The target is a bacterial AlpA family phage regulatory protein, and the binder is a nanobody, numbered sequentially along its chain. Nothing here has been tested at the bench: structures and effects on binding are all model predictions.

Target sequence: MSELRLYRLADIIGDKKQGIKPIIPVGRSSWYRGVQDGRYPKPVMLTKATPAWRSDEIDALIEKVSQESAAQR

Starting nanobody: EVQLVESGGGLVQTGGSLRLSCTASGSLASILFAGWYRQVPGTQYELVAGIFFNGRIKYEDSVKGRFTISRDNAKNTLYLQMNSLKPEDTGMYYCAGLVLPLYKNSWGQGTQVTVSS

Structure prediction before any mutation:
């Protein structure tokens, strides 16, 4: 049984209209710039037009930020 | 702002057990990753165990099977059950939570764990 979940953009950056609280509260342009620059994980394409992100890679991003904060302590 | 207060440290013999507690003041809803770090003075902080906002748990390899992290959201409390303790587990243990929007850990003051041979 896989624990992997696929997040869509709104699950990550939030959507006030849908009441979705952000995980990474940045704008759409900023998110995709980070993806392009390698700061955020690349998507898995569910269709040619439907990007999704693996939850384990989003968790890894979160953990990395916590550990970088610890290194700066 | 979230304040974190640890308790439960102490001196135990090899093979013993301790349970650490961390009580948060303020809302845990803004914490993406809550967990325990440990440090021997003069070294870097080592992540011991953590819980992500989605409930996924991460353990450092050397503690897997011996330590169990848990969270009671109603009590705003994070726990670390430490079993089969070894001298290399000795260190200062800190509760930490990664808090939005600053993307910076909030830290407790630490609780000492000392495991004698």
């Amino acid at each position: 049984m896989s624990e992997l979940r696929l997040y869509r953009l709104a699950d990550i950056i939030g959507d006030k209209k849908q009441g979705i609280k952000p995980i990474i509260p940045v704008g759409r342009s900023s998110w995709y710039r980070g993806v392009q620059d390698g700061r955020y994980p690349k998507p898995v394409m569910l269709t040619k037009a439907t990007p999704a992100w693996r939850s384990d890679e989003i968790d890894a991003l979160i953990e990395k930020v916590s550990q970088e904060s610890a290194a700066q302590r | 702002e979230v304040q974190l207060v640890e308790s439960g440290g102490g001196l135990v013999q090899t093979g013993g057990s301790l349970r650490l507690s961390c009580t948060a003041s303020g809302s845990l809803a803004s914490i993406l990753f809550a967990g325990w770090y440990r440090q021997v003075p003069g070294t870097q902080y080592e992540l011991v165990a953590g819980i992500f906002f989605n409930g996924r748990i991460k353990y450092e390899d050397s503690v897997k099977g011996r330590f169990t992290i848990s969270r009671d959201n109603a009590k705003n409390t994070l726990y670390l059950q430490m079993n089969s303790l070894k001298p290399e587990d000795t260190g200062m243990y800190y509760c930490a939570g990664l808090v939005l929007p600053l993307y910076k850990n909030s830290w407790g003051q630490g609780t000492q764990v000392t495991v004698s041979s």

The nanobody lies along a target helix. Its CDR2 meets the acidic D59 and E63 and the hydrophobic I62, while its framework and CDR3 cover the stretch from V65 to R73. CDR3 also reaches P25 in a target loop. Each mutant is compared with the parent, the best design so far.

## Mutant 1

Binder F52 rests against target D59, I62 and E63, F53 against I23 and I62, and N54 hydrogen-bonds to D59. What follows from F52→R, F53→I and N54→W?

Predicted affinity decreases sharply, and the model cannot place the binder reliably. Losing both aromatic rings may uncover the target's hydrophobic patch, but no single mutation can be blamed.

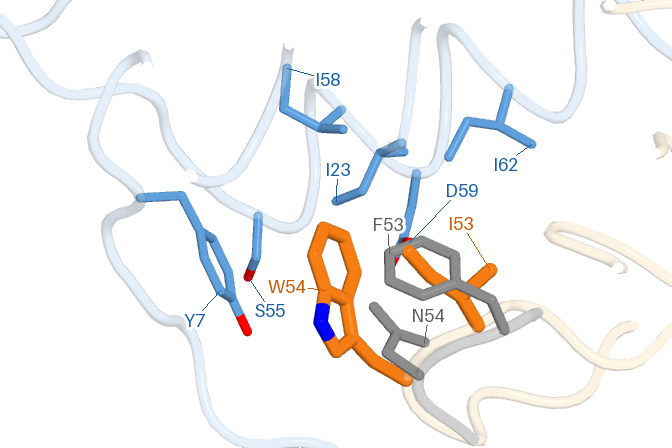
N54→W and F53→I near target I23, D59 and I62, with old side chains gray, new ones orange and target residues blue. The close-ups each come from a single predicted structure, whose polar contacts are dashed; some don't hold up in repeat predictions, and the text doesn't count them.

## Mutant 2

Binder L32 grazes target I23 and I62, F52 covers the helix, and K58 forms a salt bridge with E63. How do L32→Y, F52→M and K58→E fare?

The mutant is predicted to bind far worse, with no dependable placement. One plausible contributor is repulsion between the new glutamate and target E63.

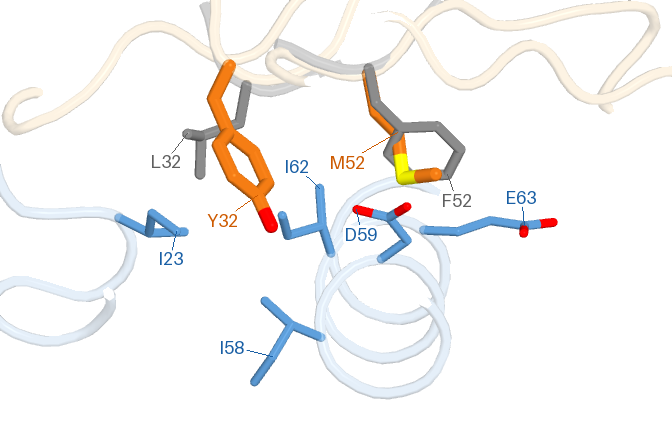
F52→M and L32→Y, laid onto the parent's pose near target I23, I62 and E63.

## Mutant 3

In CDR3, Y103 leans on target P25. What does Y103→L do?

Predicted affinity is essentially unchanged, and the parent stays. The leucine touches target I24 and P25, suggesting that an aliphatic side chain can stand in for the ring here.

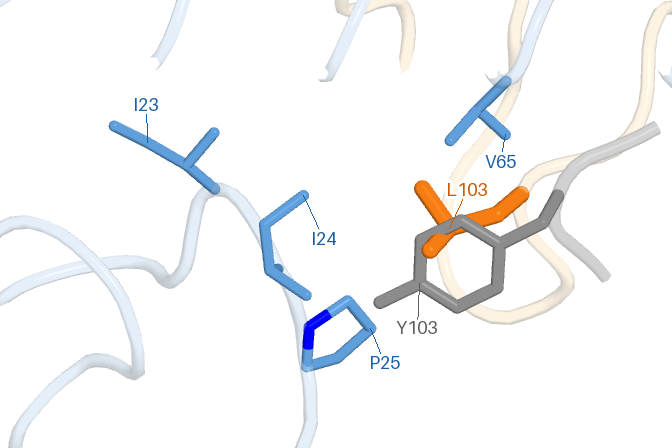
Y103→L beside target I24, P25 and V65.

## Mutant 4

Binder R56 and K58 form salt bridges with target D59 and E63, respectively, and Y103 touches P25. What about R56→S, K58→Y and Y103→L together?

The modelled interaction gets much weaker, and its geometry is uncertain. Since Y103→L is neutral alone, suspicion falls on the CDR2 pair, which removes both salt bridges.

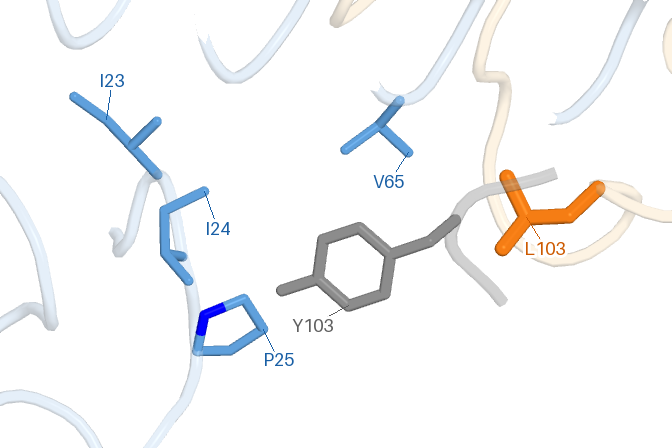
Y103→L, laid onto the parent's pose near target I24, P25 and V65.

## Mutant 5

Binder F52 and F53 flank target I62, and R56 pairs with D59. How does the model judge F52→I, F53→M and R56→L?

The combination is computed to be strongly unfavorable, and no convincing complex emerges. All the replacements are hydrophobic, so that property alone seems insufficient; shape or polar contacts may matter too.

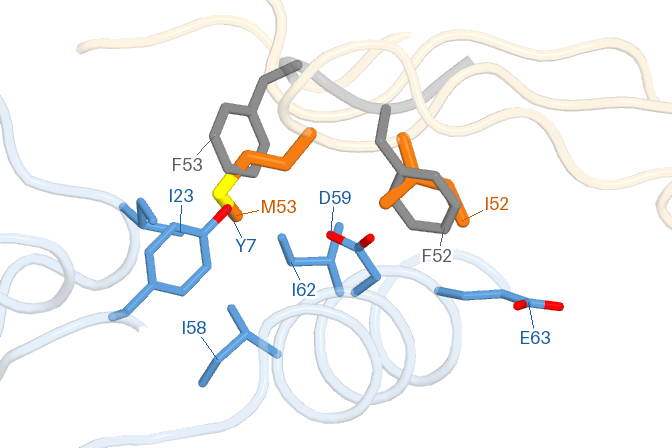
F52→I and F53→M, laid onto the parent's pose near target I23, D59 and I62.

## Mutant 6

Binder S30 has no lasting target contact, L32 brushes I23 and I62, and Y103 meets P25. What comes of S30→G, L32→F and Y103→L?

This mutant is far less likely to bind, by the model, which cannot settle on an arrangement. A ring at 32 may crowd the site, or glycine may loosen CDR1.

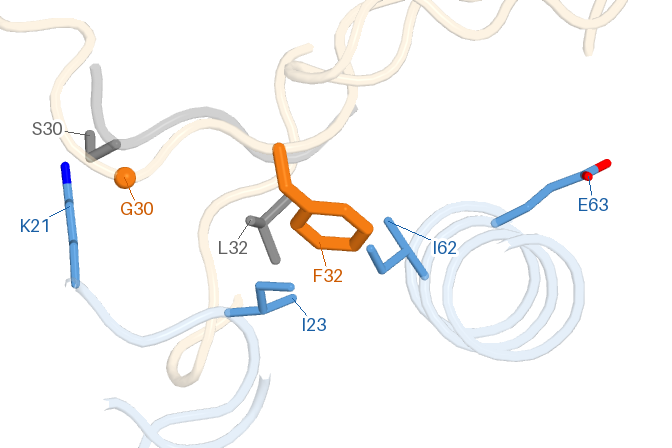
L32→F and S30→G, laid onto the parent's pose near target K21, I23 and I62.

## Mutant 7

Binder R56 lies against target D59 and forms a salt bridge with it. What happens with R56→S alone?

Predicted affinity increases, and this mutant becomes the parent. The serine hydrogen-bonds to D59, perhaps serving the carboxylate without the cost of ordering a long side chain. In hindsight, K58→Y becomes the main suspect in mutant 4.

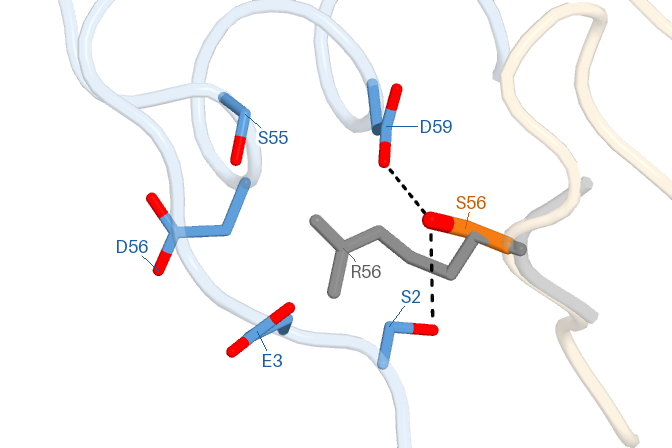
R56→S beside target S2, D56 and D59.

## Mutant 8

In this parent, F33 touches target S66, N54 hydrogen-bonds to Y7 and D59, and Y103 contacts P25 and V65. What is the effect of F33→L, N54→R and Y103→L?

The modelled interaction gets stronger, and all three mutations are carried forward. L33 meets target I62, and L103 keeps P25 and V65. R54 lies along S55 and D59, forming a salt bridge with D59 and a hydrogen bond to the E3 backbone. Elsewhere, binder Y45 gains target A70, while binder N105 fits less closely against S66. Arginine plausibly suits this acidic corner, though the gain belongs to the set.

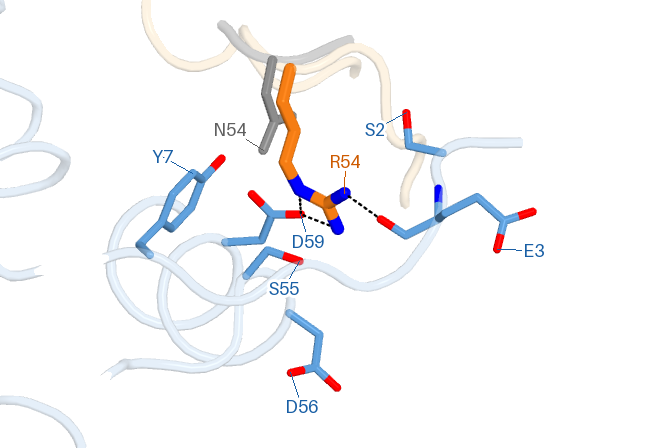
N54→R among target E3, Y7, S55 and D59.

## Mutant 9

Binder L32 now sits against target I23. Where does L32→G lead?

Predicted affinity decreases steeply. Glycine only skims target I62, and the binder's R54 and L98 lose their packing with D59 and I62, respectively. The leucine probably both covers I23 and helps seat neighboring loops.

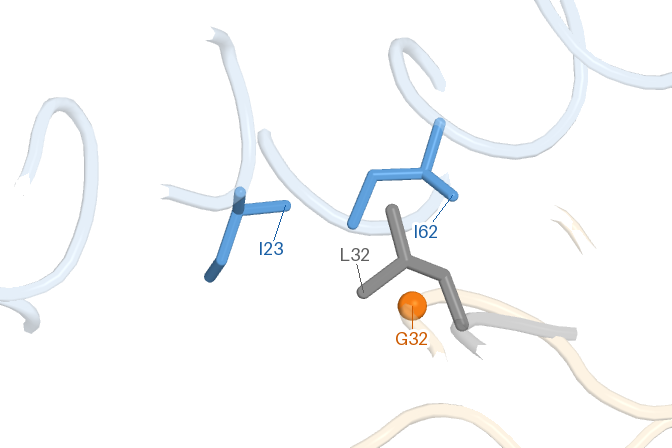
L32→G near target I23 and I62.

## Mutant 10

Binder L100 and L103 share target P25, L103 also reaches V65, and K104 grazes S69. How do L100→R, L103→I and K104→M play out?

They are computed to be very unfavorable. R100 only brushes target K21, P22 and I23, I103 holds no steady contact, and M104 meets S66 and S69. Binder P101 and L102 take over at P25, but Y37 and N105 lose hydrogen bonds to the helix backbone. CDR3 seems to shift at the expense of that grip.

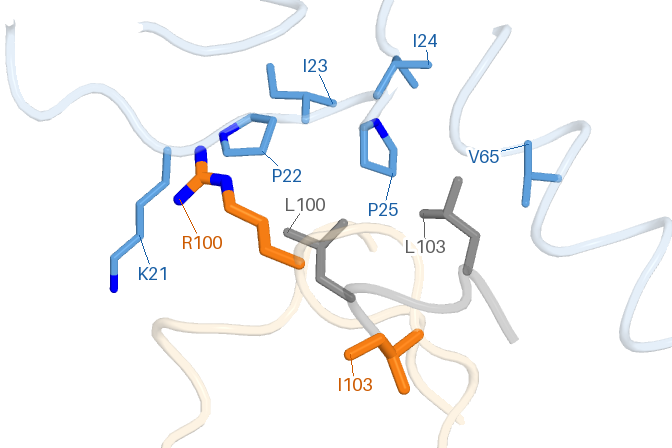
L100→R and L103→I near target K21, P25 and V65.

## Mutant 11

Binder F52 spans target D59, I62 and E63, L103 contacts P25 and V65, and N105 hydrogen-bonds to S66 and S69. What do F52→Y, L103→F and N105→T bring?

The mutant is predicted to bind much worse, and its placement is doubtful. Threonine may be too short to replace asparagine's side-chain bonds, or the added hydroxyl at 52 may not fit.

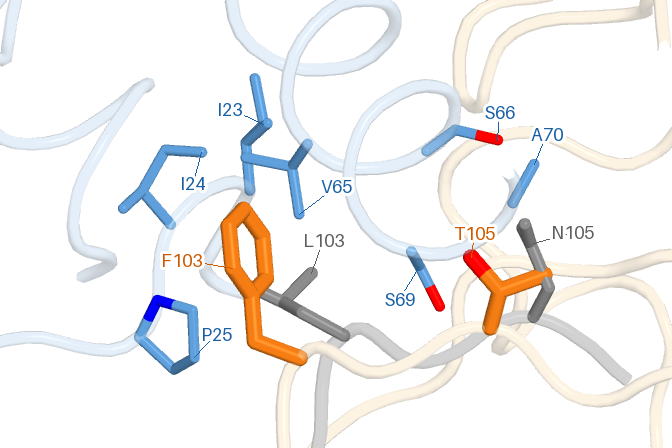
L103→F and N105→T near target P25, V65, S66 and S69.

## Mutant 12

Binder R54 reaches target E3, S55 and D59. What does R54→S change?

The modelled interaction gets weaker. Serine still hydrogen-bonds to D59, and binder S56 gains a bond to target S2, but the salt bridge and E3 contact disappear. Binder F53 also loses I62, and Y45 loses A70. This supports a role for arginine's charge and reach.

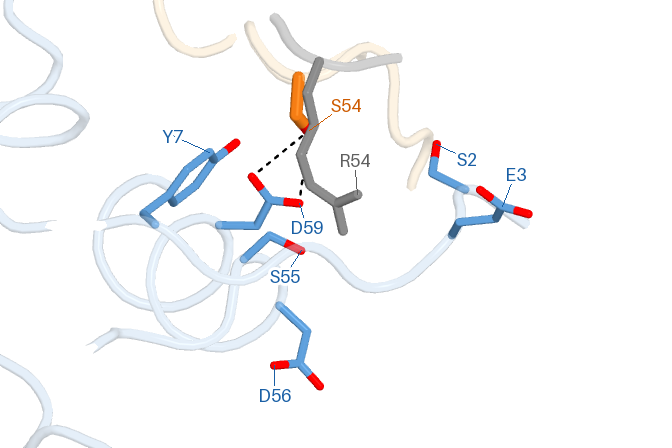
R54→S near target E3, S55 and D59.

## Mutant 13

Binder N105 hydrogen-bonds to the side chain and backbone of target S66, and also to S69. How does N105→H compare?

It is less likely to bind, by the model. Histidine bonds to both serines and touches A70, but no longer holds the S66 backbone. Binder Y37 loses its bonds to the S66 and Q67 backbone, and Y45 loses A70. The ring probably nudges the helix away from the framework.

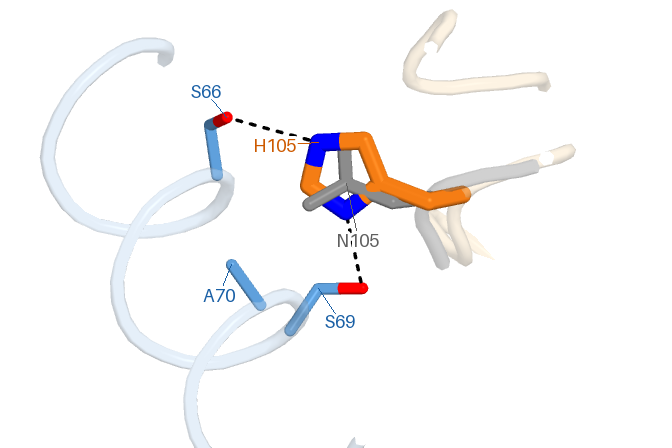
N105→H beside target S66, S69 and A70.

## Mutant 14

Binder F52 covers target I62 and its acidic neighbors, S56 hydrogen-bonds to S2 and D59, and K58 pairs with E63. What results from F52→T, S56→R and K58→S?

Predicted affinity decreases greatly, leaving no trustworthy model of the complex. The set removes a ring and a salt bridge and reverses an earlier gain; each could contribute.

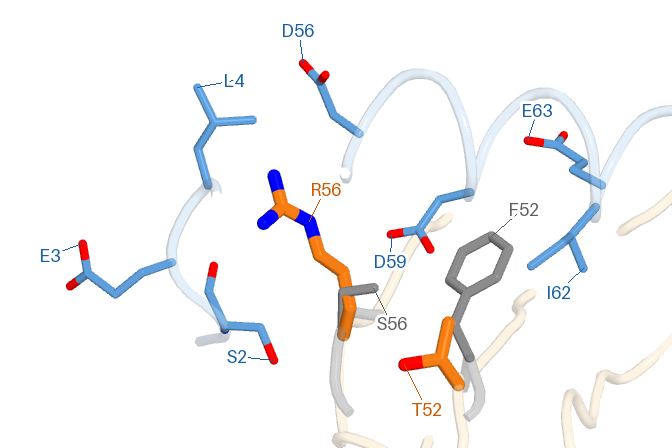
S56→R and F52→T, laid onto the parent's pose near target D59, I62 and E63.

## Mutant 15

Binder F52 rests on the helix, R54 pairs with target D59, and P101 lightly touches P25. What is the verdict on F52→K, R54→Y and P101→F?

The mutant is predicted to bind far worse and has no well-defined position. Lysine might seem suited to the nearby acids, but probably covers I62 poorly, and tyrosine cannot form the salt bridge.

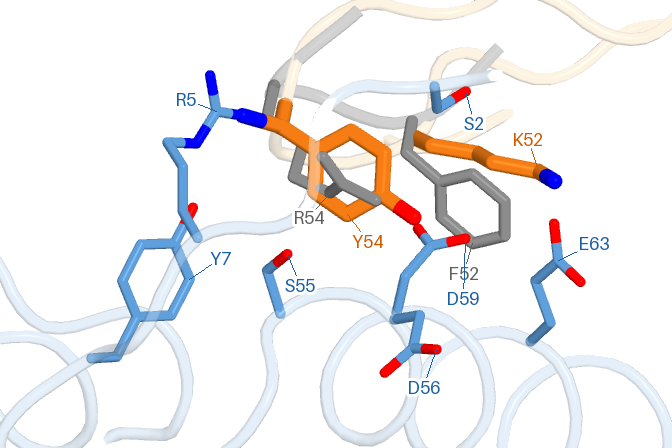
R54→Y and F52→K near target Y7, D59 and E63.

## Mutant 16

Binder F52, R54 and S56 all converge on target D59. How do F52→I, R54→N and S56→G turn out?

The modelled interaction gets much weaker, with no reliable docking. Losing the ring, charge and hydroxyl together may leave CDR2 too little to hold with.

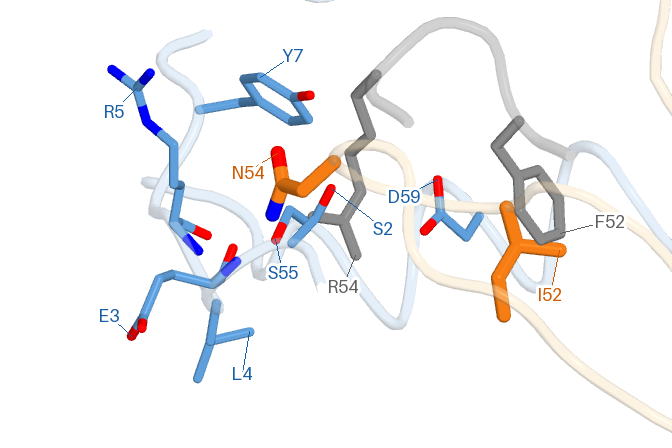
R54→N and F52→I, laid onto the parent's pose near target Y7, S55 and D59.

## What the target wants

The best design is mutant 8, carrying F33→L, N54→R, R56→S and Y103→L. It is predicted to bind far better than the start, with a confidently modelled interface.

Final nanobody: EVQLVESGGGLVQTGGSLRLSCTASGSLASILLAGWYRQVPGTQYELVAGIFFRGSIKYEDSVKGRFTISRDNAKNTLYLQMNSLKPEDTGMYYCAGLVLPLLKNSWGQGTQVTVSS

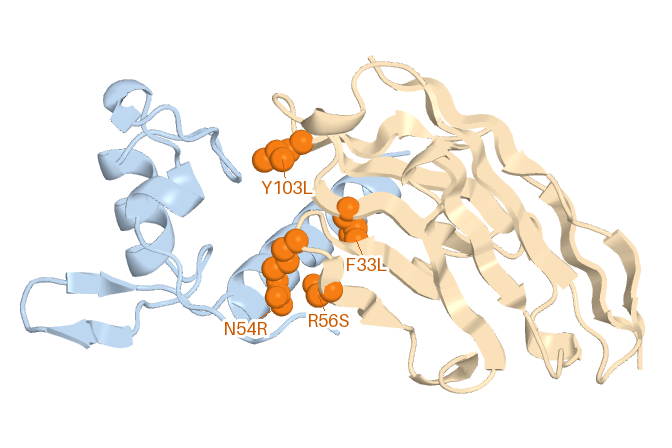
The final complex, with the target pale blue, the binder pale orange and side chains that differ from the start as orange spheres.

Around target D59, the predictions favor a long, positive arginine at binder position 54 and a small, polar serine at 56, with K58 facing target E63. Over target I23 and I62, they favor the hydrophobic binder residues L32, L33, F52 and F53. Every mutant replacing F52 or K58 is computed to be far worse, although neither is ever changed alone.

Target P25 and V65 are served by the binder's CDR3 leucines at 98, 100 and 103, with tyrosine about as good at 103 in the starting design. At target S66 and S69, the predictions favor the compact binder N105, with Y37 hydrogen-bonding alongside it. The framework aromatics Y45, Y94 and W107, all left untested, line target R73.

The model argues against glycine at binder position 32, serine at 54 and histidine at 105, and against new contacts that cost the hydrogen bonds to the target helix's backbone.